A binder at this site has to cover exposed hydrophobic side chains on β-strands and an adjoining loop while also accommodating the charged residues around them. The target is an acyl-ACP thioesterase N-terminal hotdog domain-containing protein, and the binder is a 123-residue nanobody. Every structure and every effect on binding described here is computed, not measured.

Target sequence: MLEYSKIFKVTRQDLDELKHVNNIRYVEWIQEISKQHWFHLTDETIRDTMVWVVKKHTIEYYKSAVLDDEIKVNTYIKDTKGPISVRAVEIKSNKSGQILVNALTEWCLLDVETLRPKRVPESIITLFTKQ

Starting nanobody: EVQLLESGGGEVQPGGSLRLSCAASGFTISDSISSWYRQAPGKQREWVSTILQDGYTFYAESVKGRFTISRDNAKNTLYLQMSSLRAEDTAVYYCATAPLDPDVDWDNPDVYWGQGTLVTVKP

Predicted complex (target, then binder):
């Protein structure tokens, strides 16, 4: 499985009133890394013709992050079935490797002509699963 | 009751601009995928542009760089800003919306359509 990662530091804008990363901010990071991975592996021609929408997020929160924590967000495609691509996202402390958040996101490919799901092409499946 | 009402069509010279509006009632437009389609006389309906719930946008190659889809959530209204219009853009333009409800049958989702508004680009 091809993996994609970003490392960054928690800033004040990421925090809630309790000085912990806001749970909504984790969802934003999950969607951001997913789009970044897609952009990393594809060109504009592919991206302009393929519409992906989130069908379902499953998010487990293990530990909070705080100001100045260095975190690693890692993602890969776990499985693809019909129109659904299942993406894993793991958020960890970069220093300790402690798991902070795990997520599974079901992304659905839509046919723009009908606004209905369409099967993920084999070329796209290969793109995310090939070394 | 779900309703979509297009407006803003009319006649325009080549190179001109128009803004189409699609006023939604009976649902919140930001909770759906919204699209514009067009149909010239005797031709099949053609996809033009889509905007997602998060605001991300997609365009058919034939209109990229000339058309802009947008949404005003406070007015519950979808827009299509058209510029650099050409004769081949002459068509009836339709807005359409589809909910992204996980409990809906994704093989046969409900898709709601407006009545259409005519855009004519003069020769």
């Amino acid at each position: 499985m091809l993996e994609y990662s970003k490392i960054f530091k928690v800033t004040r804008q990421d925090l809630d009133e309790l000085k912990h990363v806001n749970n909504i901010r984790y969802v934003e990071w999950i969607q951001e890394i997913s789009k970044q991975h897609w952009f990393h592996l594809t060109d504009e021609t592919i991206r302009d013709t393929m519409v992906w929408v989130v069908k379902k997020h499953t998010i487990e929160y293990y530990k909070s992050a705080v100001l100045d924590d260095e975190i690693k967000v890692n993602t890969y495609i776990k499985d693809t079935k019909g129109p659904i691509s299942v993406r894993a996202v793991e958020i960890k402390s970069n220093k300790s490797g402690q798991i902070l958040v795990n997520a599974l996101t079901e992304w659905c490919l839509l046919d723009v002509e009908t606004l209905r799901p369409k099967r993920v092409p084999e070329s796209i499946i290969t793109l995310f699963t090939k070394q | 009751e779900v309703q979509l009402l297009e407006s803003g069509g009319g006649e325009v010279q080549p190179g001109g601009s128009l803004r189409l509006s699609c006023a939604a009632s009976g649902f919140t437009i930001s909770d759906s995928i919204s699209s514009w389609y067009r149909q010239a006389p005797g031709k099949q309906r053609e996809w033009v542009s889509t905007i997602l719930q998060d605001g991300y946008t997609f365009y058919a190659e034939s209109v990229k760089g000339r058309f802009t889809i947008s949404r005003d959530n406070a007015k519950n209204t979808l827009y299509l800003q058209m510029s650099s219009l050409r004769a081949e853009d002459t068509a009836v333009y339709y807005c359409a919306t589809a909910p992204l409800d996980p409990d809906v049958d994704w093989d046969n989702p409900d898709v709601y359509w407006g009545q259409g508004t005519l855009v004519t680009v003069k020769p």

Numbering is sequential along each chain and follows no antibody scheme. In the starting model, nanobody Ile33 in CDR1 and Leu100 and Trp106 in CDR3 converge on target Val53. Framework Tyr37 and Trp47 meet the target loop at Val112, while nanobody Asp54 and Lys64 form salt bridges with target Lys35 and Asp48, respectively. Each mutant is made from the best design so far, called the current lead, and compared with it.

## Mutant 1: Trp106→Tyr

Against the target, the Trp106→Tyr mutant is predicted to perform worse than the current lead. The CDR3 tryptophan lies across target Val53, Lys55, Cys108 and Leu110, whereas the tyrosine mutant cannot be placed reliably. The smaller, more polar ring probably covers this patch less well, and tryptophan stays.

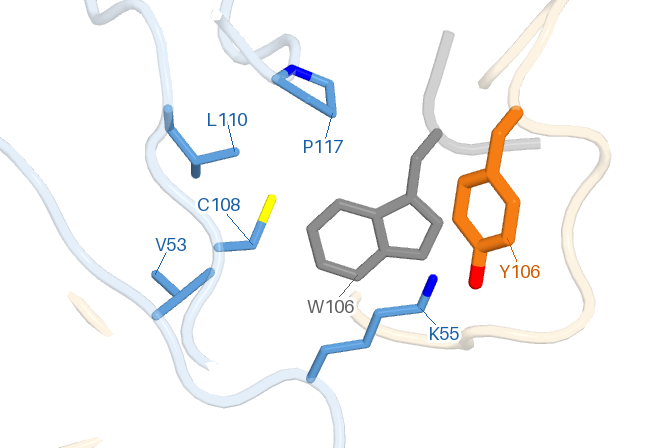
Trp106→Tyr laid onto the earlier design's pose, with the old side chain in gray, the new one in orange, and target Val53, Lys55, Cys108, Leu110 and Pro117 in blue. Only one of the repeated predictions is pictured each time, with dashes for its possible hydrogen bonds; the text counts only contacts that most of the models share.

## Mutant 2: Thr97→Trp

For the Thr97→Trp mutant, predicted binding is weaker than that of the current lead. Thr97, at the base of CDR3, only grazes target Leu115, and with tryptophan there is no dependable model of the complex. A large ring may disturb the way CDR3 sits, so the position keeps its threonine.

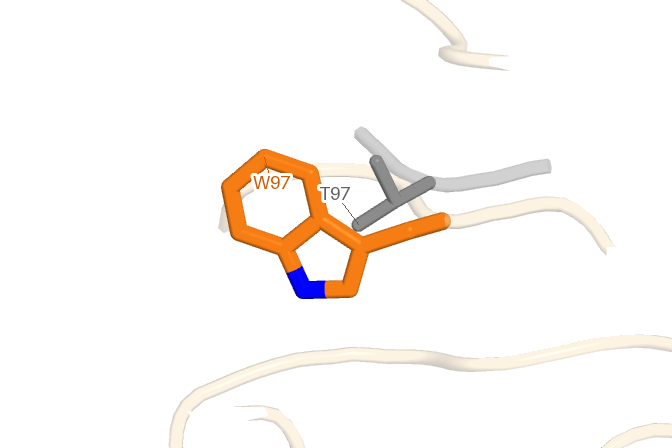
Thr97→Trp, with no target residue close enough to be drawn.

## Mutant 3: Thr97→Phe

Judged against the current lead, the Thr97→Phe mutant's modelled hold on the target is looser. Threonine's marginal contact with target Leu115 again gives way to an uncertain binding arrangement. The two aromatic substitutions together suggest little room for a ring here, and neither is carried forward.

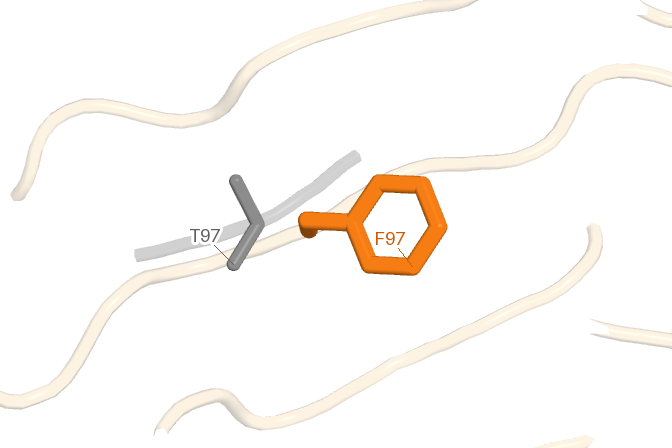
Thr97→Phe, with no target residue near enough to appear.

## Mutant 4: Asn108→Gln

The computed interaction of the Asn108→Gln mutant loses strength against the current lead. Asn108 in CDR3 hydrogen-bonds to target Arg116. Glutamine offers the same amide one methylene farther out, yet the mutant has no well-defined position on the target. The bond may depend on the shorter reach of asparagine, which is retained.

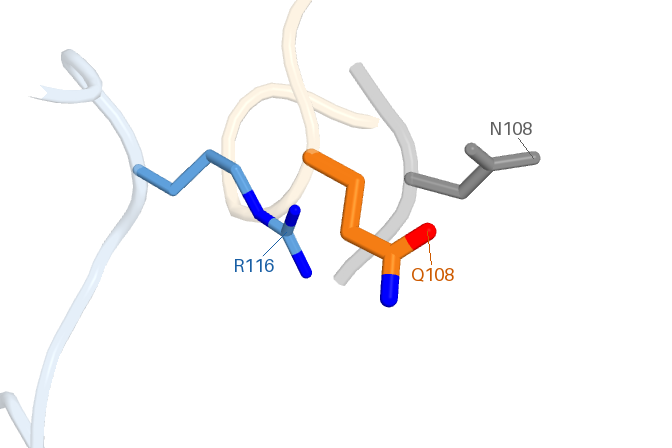
Asn108→Gln beside target Arg116.

## Mutant 5: Ile33→Phe

The Ile33→Phe mutant is expected to perform worse against the target than the current lead. Isoleucine rests against target Val53, while the phenylalanine mutant yields no trustworthy set of contacts. Both side chains are hydrophobic, so size or shape is the likelier difficulty. The substitution is set aside.

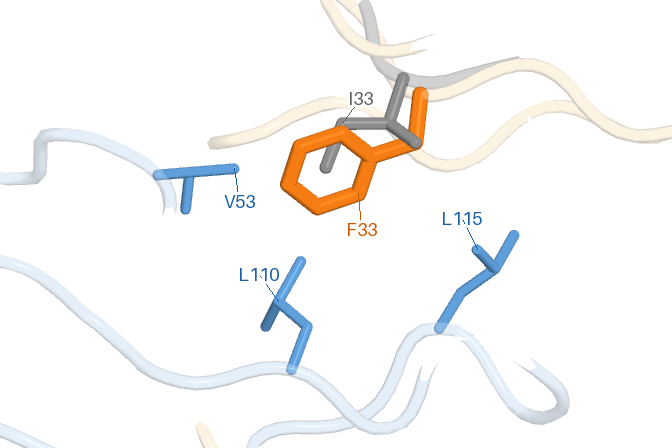
Ile33→Phe with target Val53, Leu110 and Leu115.

## Mutant 6: Ser35→Ile

With Ser35→Ile, computed binding is weaker than that of the current lead. Ser35 in CDR1 just brushes target Leu115. Isoleucine might seem a natural partner for a leucine, but the complex is no longer modelled with confidence, perhaps because the gap is too narrow. Serine remains.

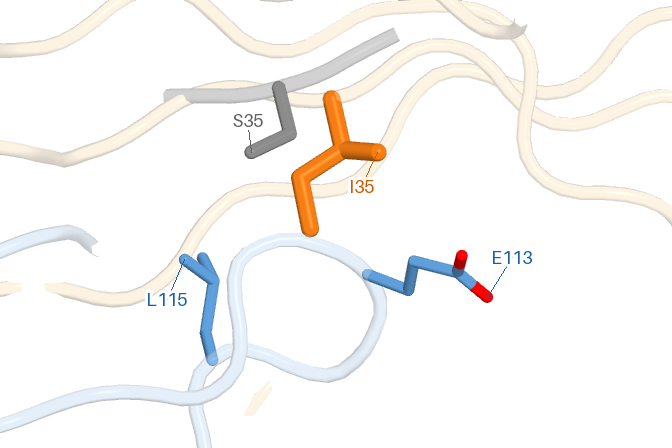
Ser35→Ile near target Glu113 and Leu115.

## Mutant 7: Ser35→Val

Compared with the current lead, the Ser35→Val mutant has a looser predicted hold. Serine's light touch on target Leu115 is again replaced by an unsettled placement. Valine is smaller than isoleucine but shares its β-branch, so either branching or loss of the hydroxyl could account for both results. The current lead is unchanged.

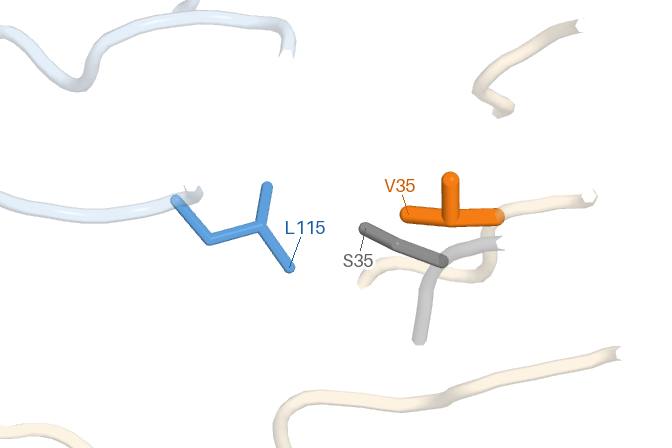
Ser35→Val beside target Leu115.

## Mutant 8: Ile33→Val

The modelled interaction of the Ile33→Val mutant gains strength over the current lead. Where isoleucine meets target Val53, valine lies against target Leu110, and nanobody Val111 picks up a contact with target Arg116. Taken with the phenylalanine result, this suggests that less bulk at position 33 lets the surfaces settle together. This mutant becomes the current lead.

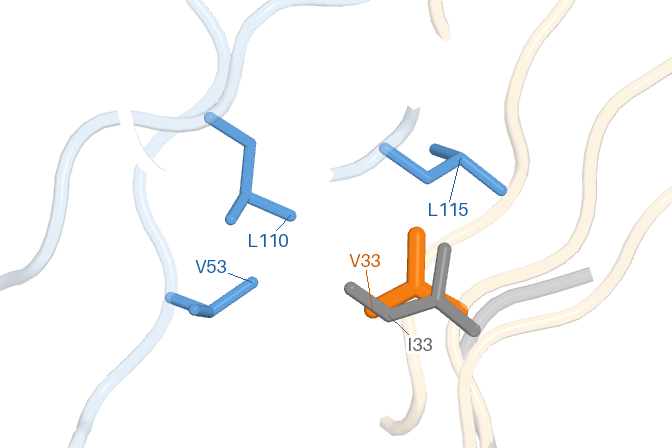
Ile33→Val among target Val53, Leu110 and Leu115.

## Mutant 9: Val104→Phe

Against the target, the Val104→Phe mutant is predicted to perform on par with the current lead. Neither side chain at this CDR3 position makes a lasting contact with the target. Elsewhere, nanobody Pro109 gains packing against target Arg116, while nanobody Ala98 loses it with target Leu115. Extra hydrophobic surface seems to offer little without a partner, and valine is kept.

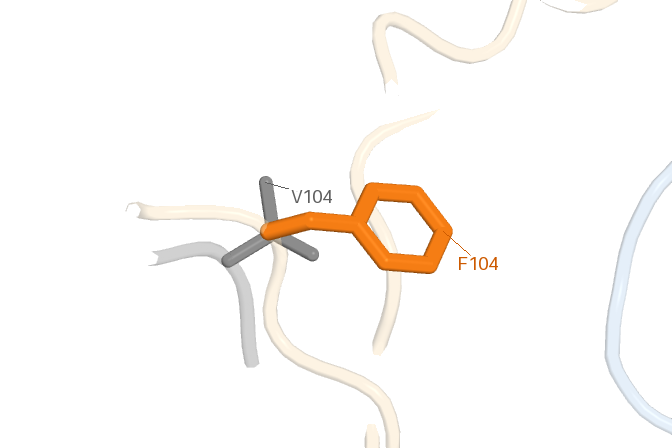
Val104→Phe, with no target residue close enough to be shown.

## Mutant 10: Gln53→Leu

For the Gln53→Leu mutant, predicted binding is far weaker than that of the current lead. Nanobody Gln53, in CDR2, scarcely reaches target Val53, yet with leucine no convincing bound arrangement emerges. So faint a contact does not explain so large a loss. Glutamine stays.

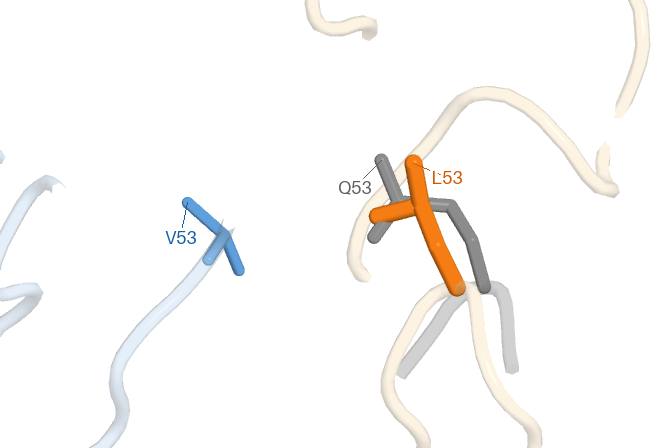
Nanobody Gln53→Leu beside target Val53.

## Mutant 11: Ala98→Leu

Judged against the current lead, the Ala98→Leu mutant's computed hold on the target is firmer. Alanine at this CDR3 position touches target Leu115, whereas leucine reaches target Leu110, already the partner of nanobody Val33. The longer side chain plausibly fills space over the hydrophobic strand and shields it from water. Leu98 joins Val33 in the current lead.

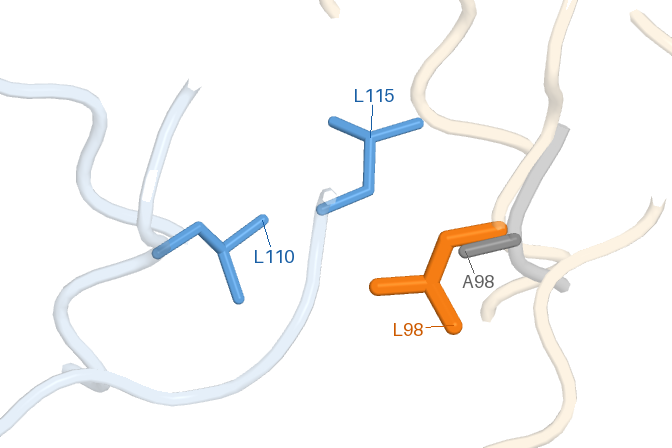
Ala98→Leu with target Leu110 and Leu115.

## Mutant 12: Leu98→Phe

The predicted interaction of the Leu98→Phe mutant loses strength against the current lead. Like leucine, phenylalanine contacts target Leu110, but nanobody Val33 parts from that residue and nanobody Ser35 loses its packing against target Leu115. The ring appears to keep its own contact at its neighbours' expense, and it is not adopted.

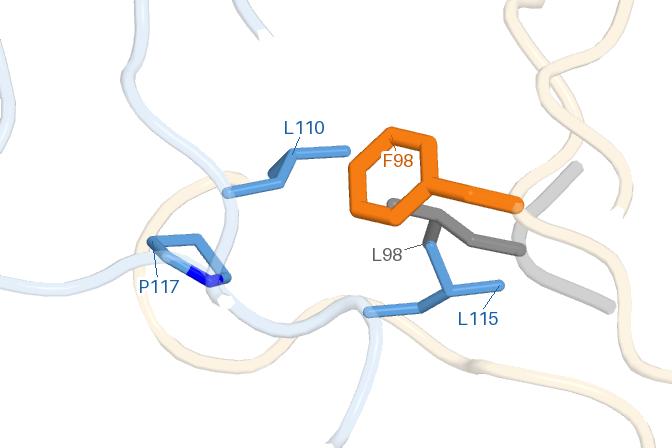
Leu98→Phe with target Leu110, Leu115 and Pro117.

## Mutant 13: Pro109→Asp

The Pro109→Asp mutant is predicted to perform far worse than the current lead. Pro109 in CDR3 makes a backbone hydrogen bond to target Arg116 and nestles against target Pro117. Aspartate could in principle pair with the arginine, but the mutant finds no reliable placement. Proline's rigidity and nonpolar ring probably matter more than a complementary charge, and it is retained.

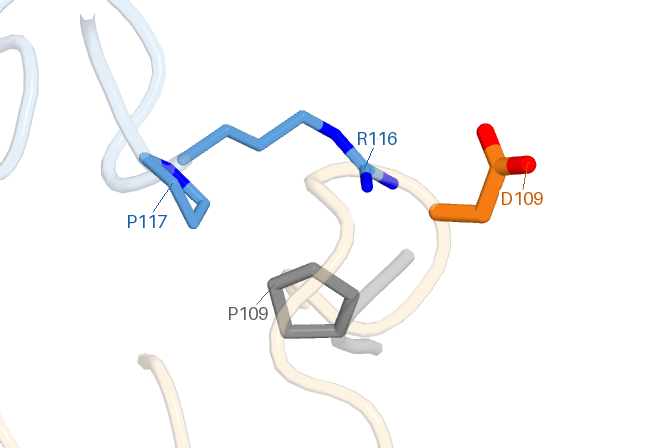
Pro109→Asp laid onto the earlier design's pose, beside target Arg116 and Pro117.

## Mutant 14: Trp106→Asp

With Trp106→Asp, modelled binding is weaker than that of the current lead. Tryptophan covers target Val53, Lys55 and Cys108, whereas aspartate makes no persistent contact, even with the lysine, and the nanobody shifts. Its Tyr37 and Trp47 leave target Val112: the tyrosine now hydrogen-bonds to the backbone of target Glu113, and Trp47 leans on that same residue. Nanobody Val33 also gains a contact with target Leu115. As with tyrosine at position 106, the likely cost is the loss of the broad indole surface, so Trp106 stays.

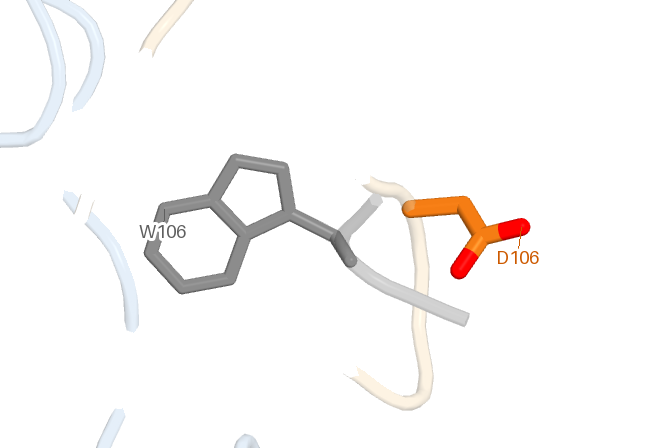
Trp106→Asp with the old binder laid onto the new pose, where no target residue is close enough to be drawn.

## Mutant 15: Pro109→Tyr

Relative to the current lead, the Pro109→Tyr mutant's expected hold is looser. The backbone hydrogen bond to target Arg116 survives, but tyrosine does not take over proline's contact with target Pro117, which nanobody Trp106 now touches. Nanobody Asn108 also loses its hydrogen bond to target Arg116. Both replacements tried here are consistent with proline shaping this stretch of CDR3, and it remains in place.

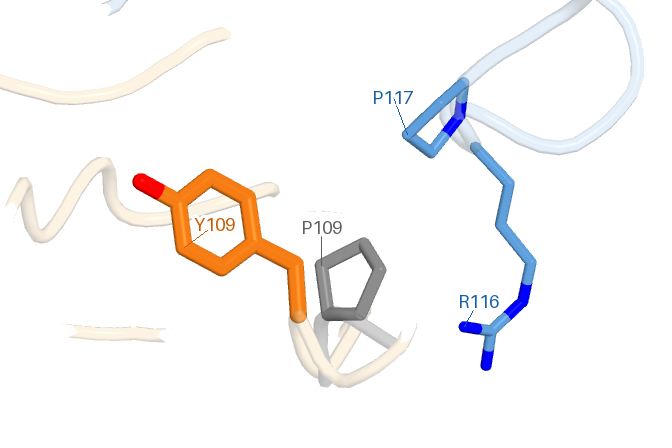
Pro109→Tyr beside target Arg116 and Pro117.

## Mutant 16: Leu98→Ile

The computed interaction of the Leu98→Ile mutant loses a great deal of strength against the current lead. Isoleucine contacts target Leu115 instead of Leu110, while nanobody Ser35 and Leu100 lose target Leu115 and Val53, respectively. New contacts from nanobody Trp47, Leu52 and Phe58 to target Glu113, Val51 and Met50, in that order, do not compensate. Since the two side chains are isomers, shape is the probable cause, with a branch next to the backbone directing bulk away from target Leu110. Leucine is kept.

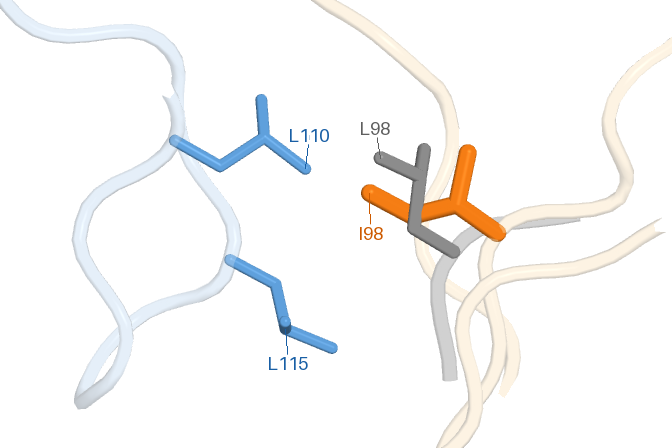
Leu98→Ile with target Leu110 and Leu115.

## The resulting design and what the site favors

The best design overall is mutant 11, which carries Ile33→Val and Ala98→Leu. It is predicted to bind far better than the starting nanobody, and its interface is modelled with moderate confidence.

Final sequence: EVQLLESGGGEVQPGGSLRLSCAASGFTISDSVSSWYRQAPGKQREWVSTILQDGYTFYAESVKGRFTISRDNAKNTLYLQMSSLRAEDTAVYYCATLPLDPDVDWDNPDVYWGQGTLVTVKP

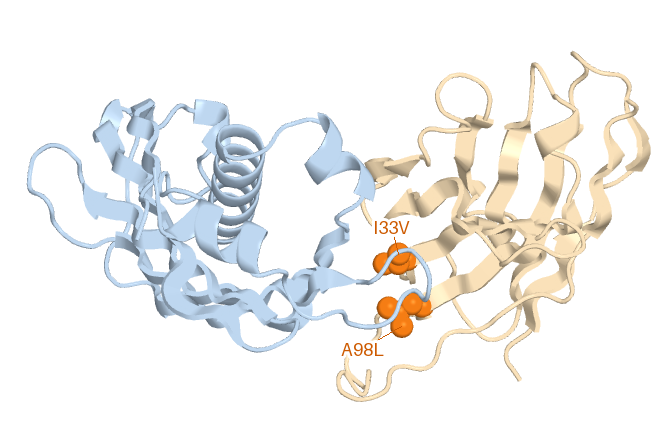
The whole final complex, with the target in pale blue, the nanobody in pale orange, and the side chains from Ile33→Val and Ala98→Leu as orange spheres.

The predictions favor a hydrophobic centre of closely matched shapes. Target Leu110 is best served by a compact valine at nanobody position 33 and a leucine at 98, where alanine seems too short, phenylalanine too bulky and isoleucine unsuitably branched. Nanobody Leu100 and Trp106 cover target Val53, with the broad indole extending to target Lys55 and Cys108. Along the target loop from Leu115 to Pro117, the preferred nanobody residues are a small serine at 35, a short amide at 108 and proline at 109, with Val111 adding further packing.

Around this centre, nanobody Tyr37 and Trp47 hold the target loop at Val112, Tyr56 meets target Phe39, and Phe58 rests on target Asp48 and Val51. Salt bridges join nanobody Asp54 to target Lys35 and nanobody Lys64 to target Glu44 and Asp48. These positions, like 100 and 111, are not varied here, so their roles rest on the modelled structure alone.

The predictions argue against aromatic rings at nanobody positions 33, 97 and 98, β-branched side chains at 35 and 98, leucine in place of Gln53, and trading Trp106 or Pro109 for tyrosine or aspartate. What they favor is nonpolar side chains just large enough to reach the target's hydrophobic strands while leaving neighbouring contacts intact.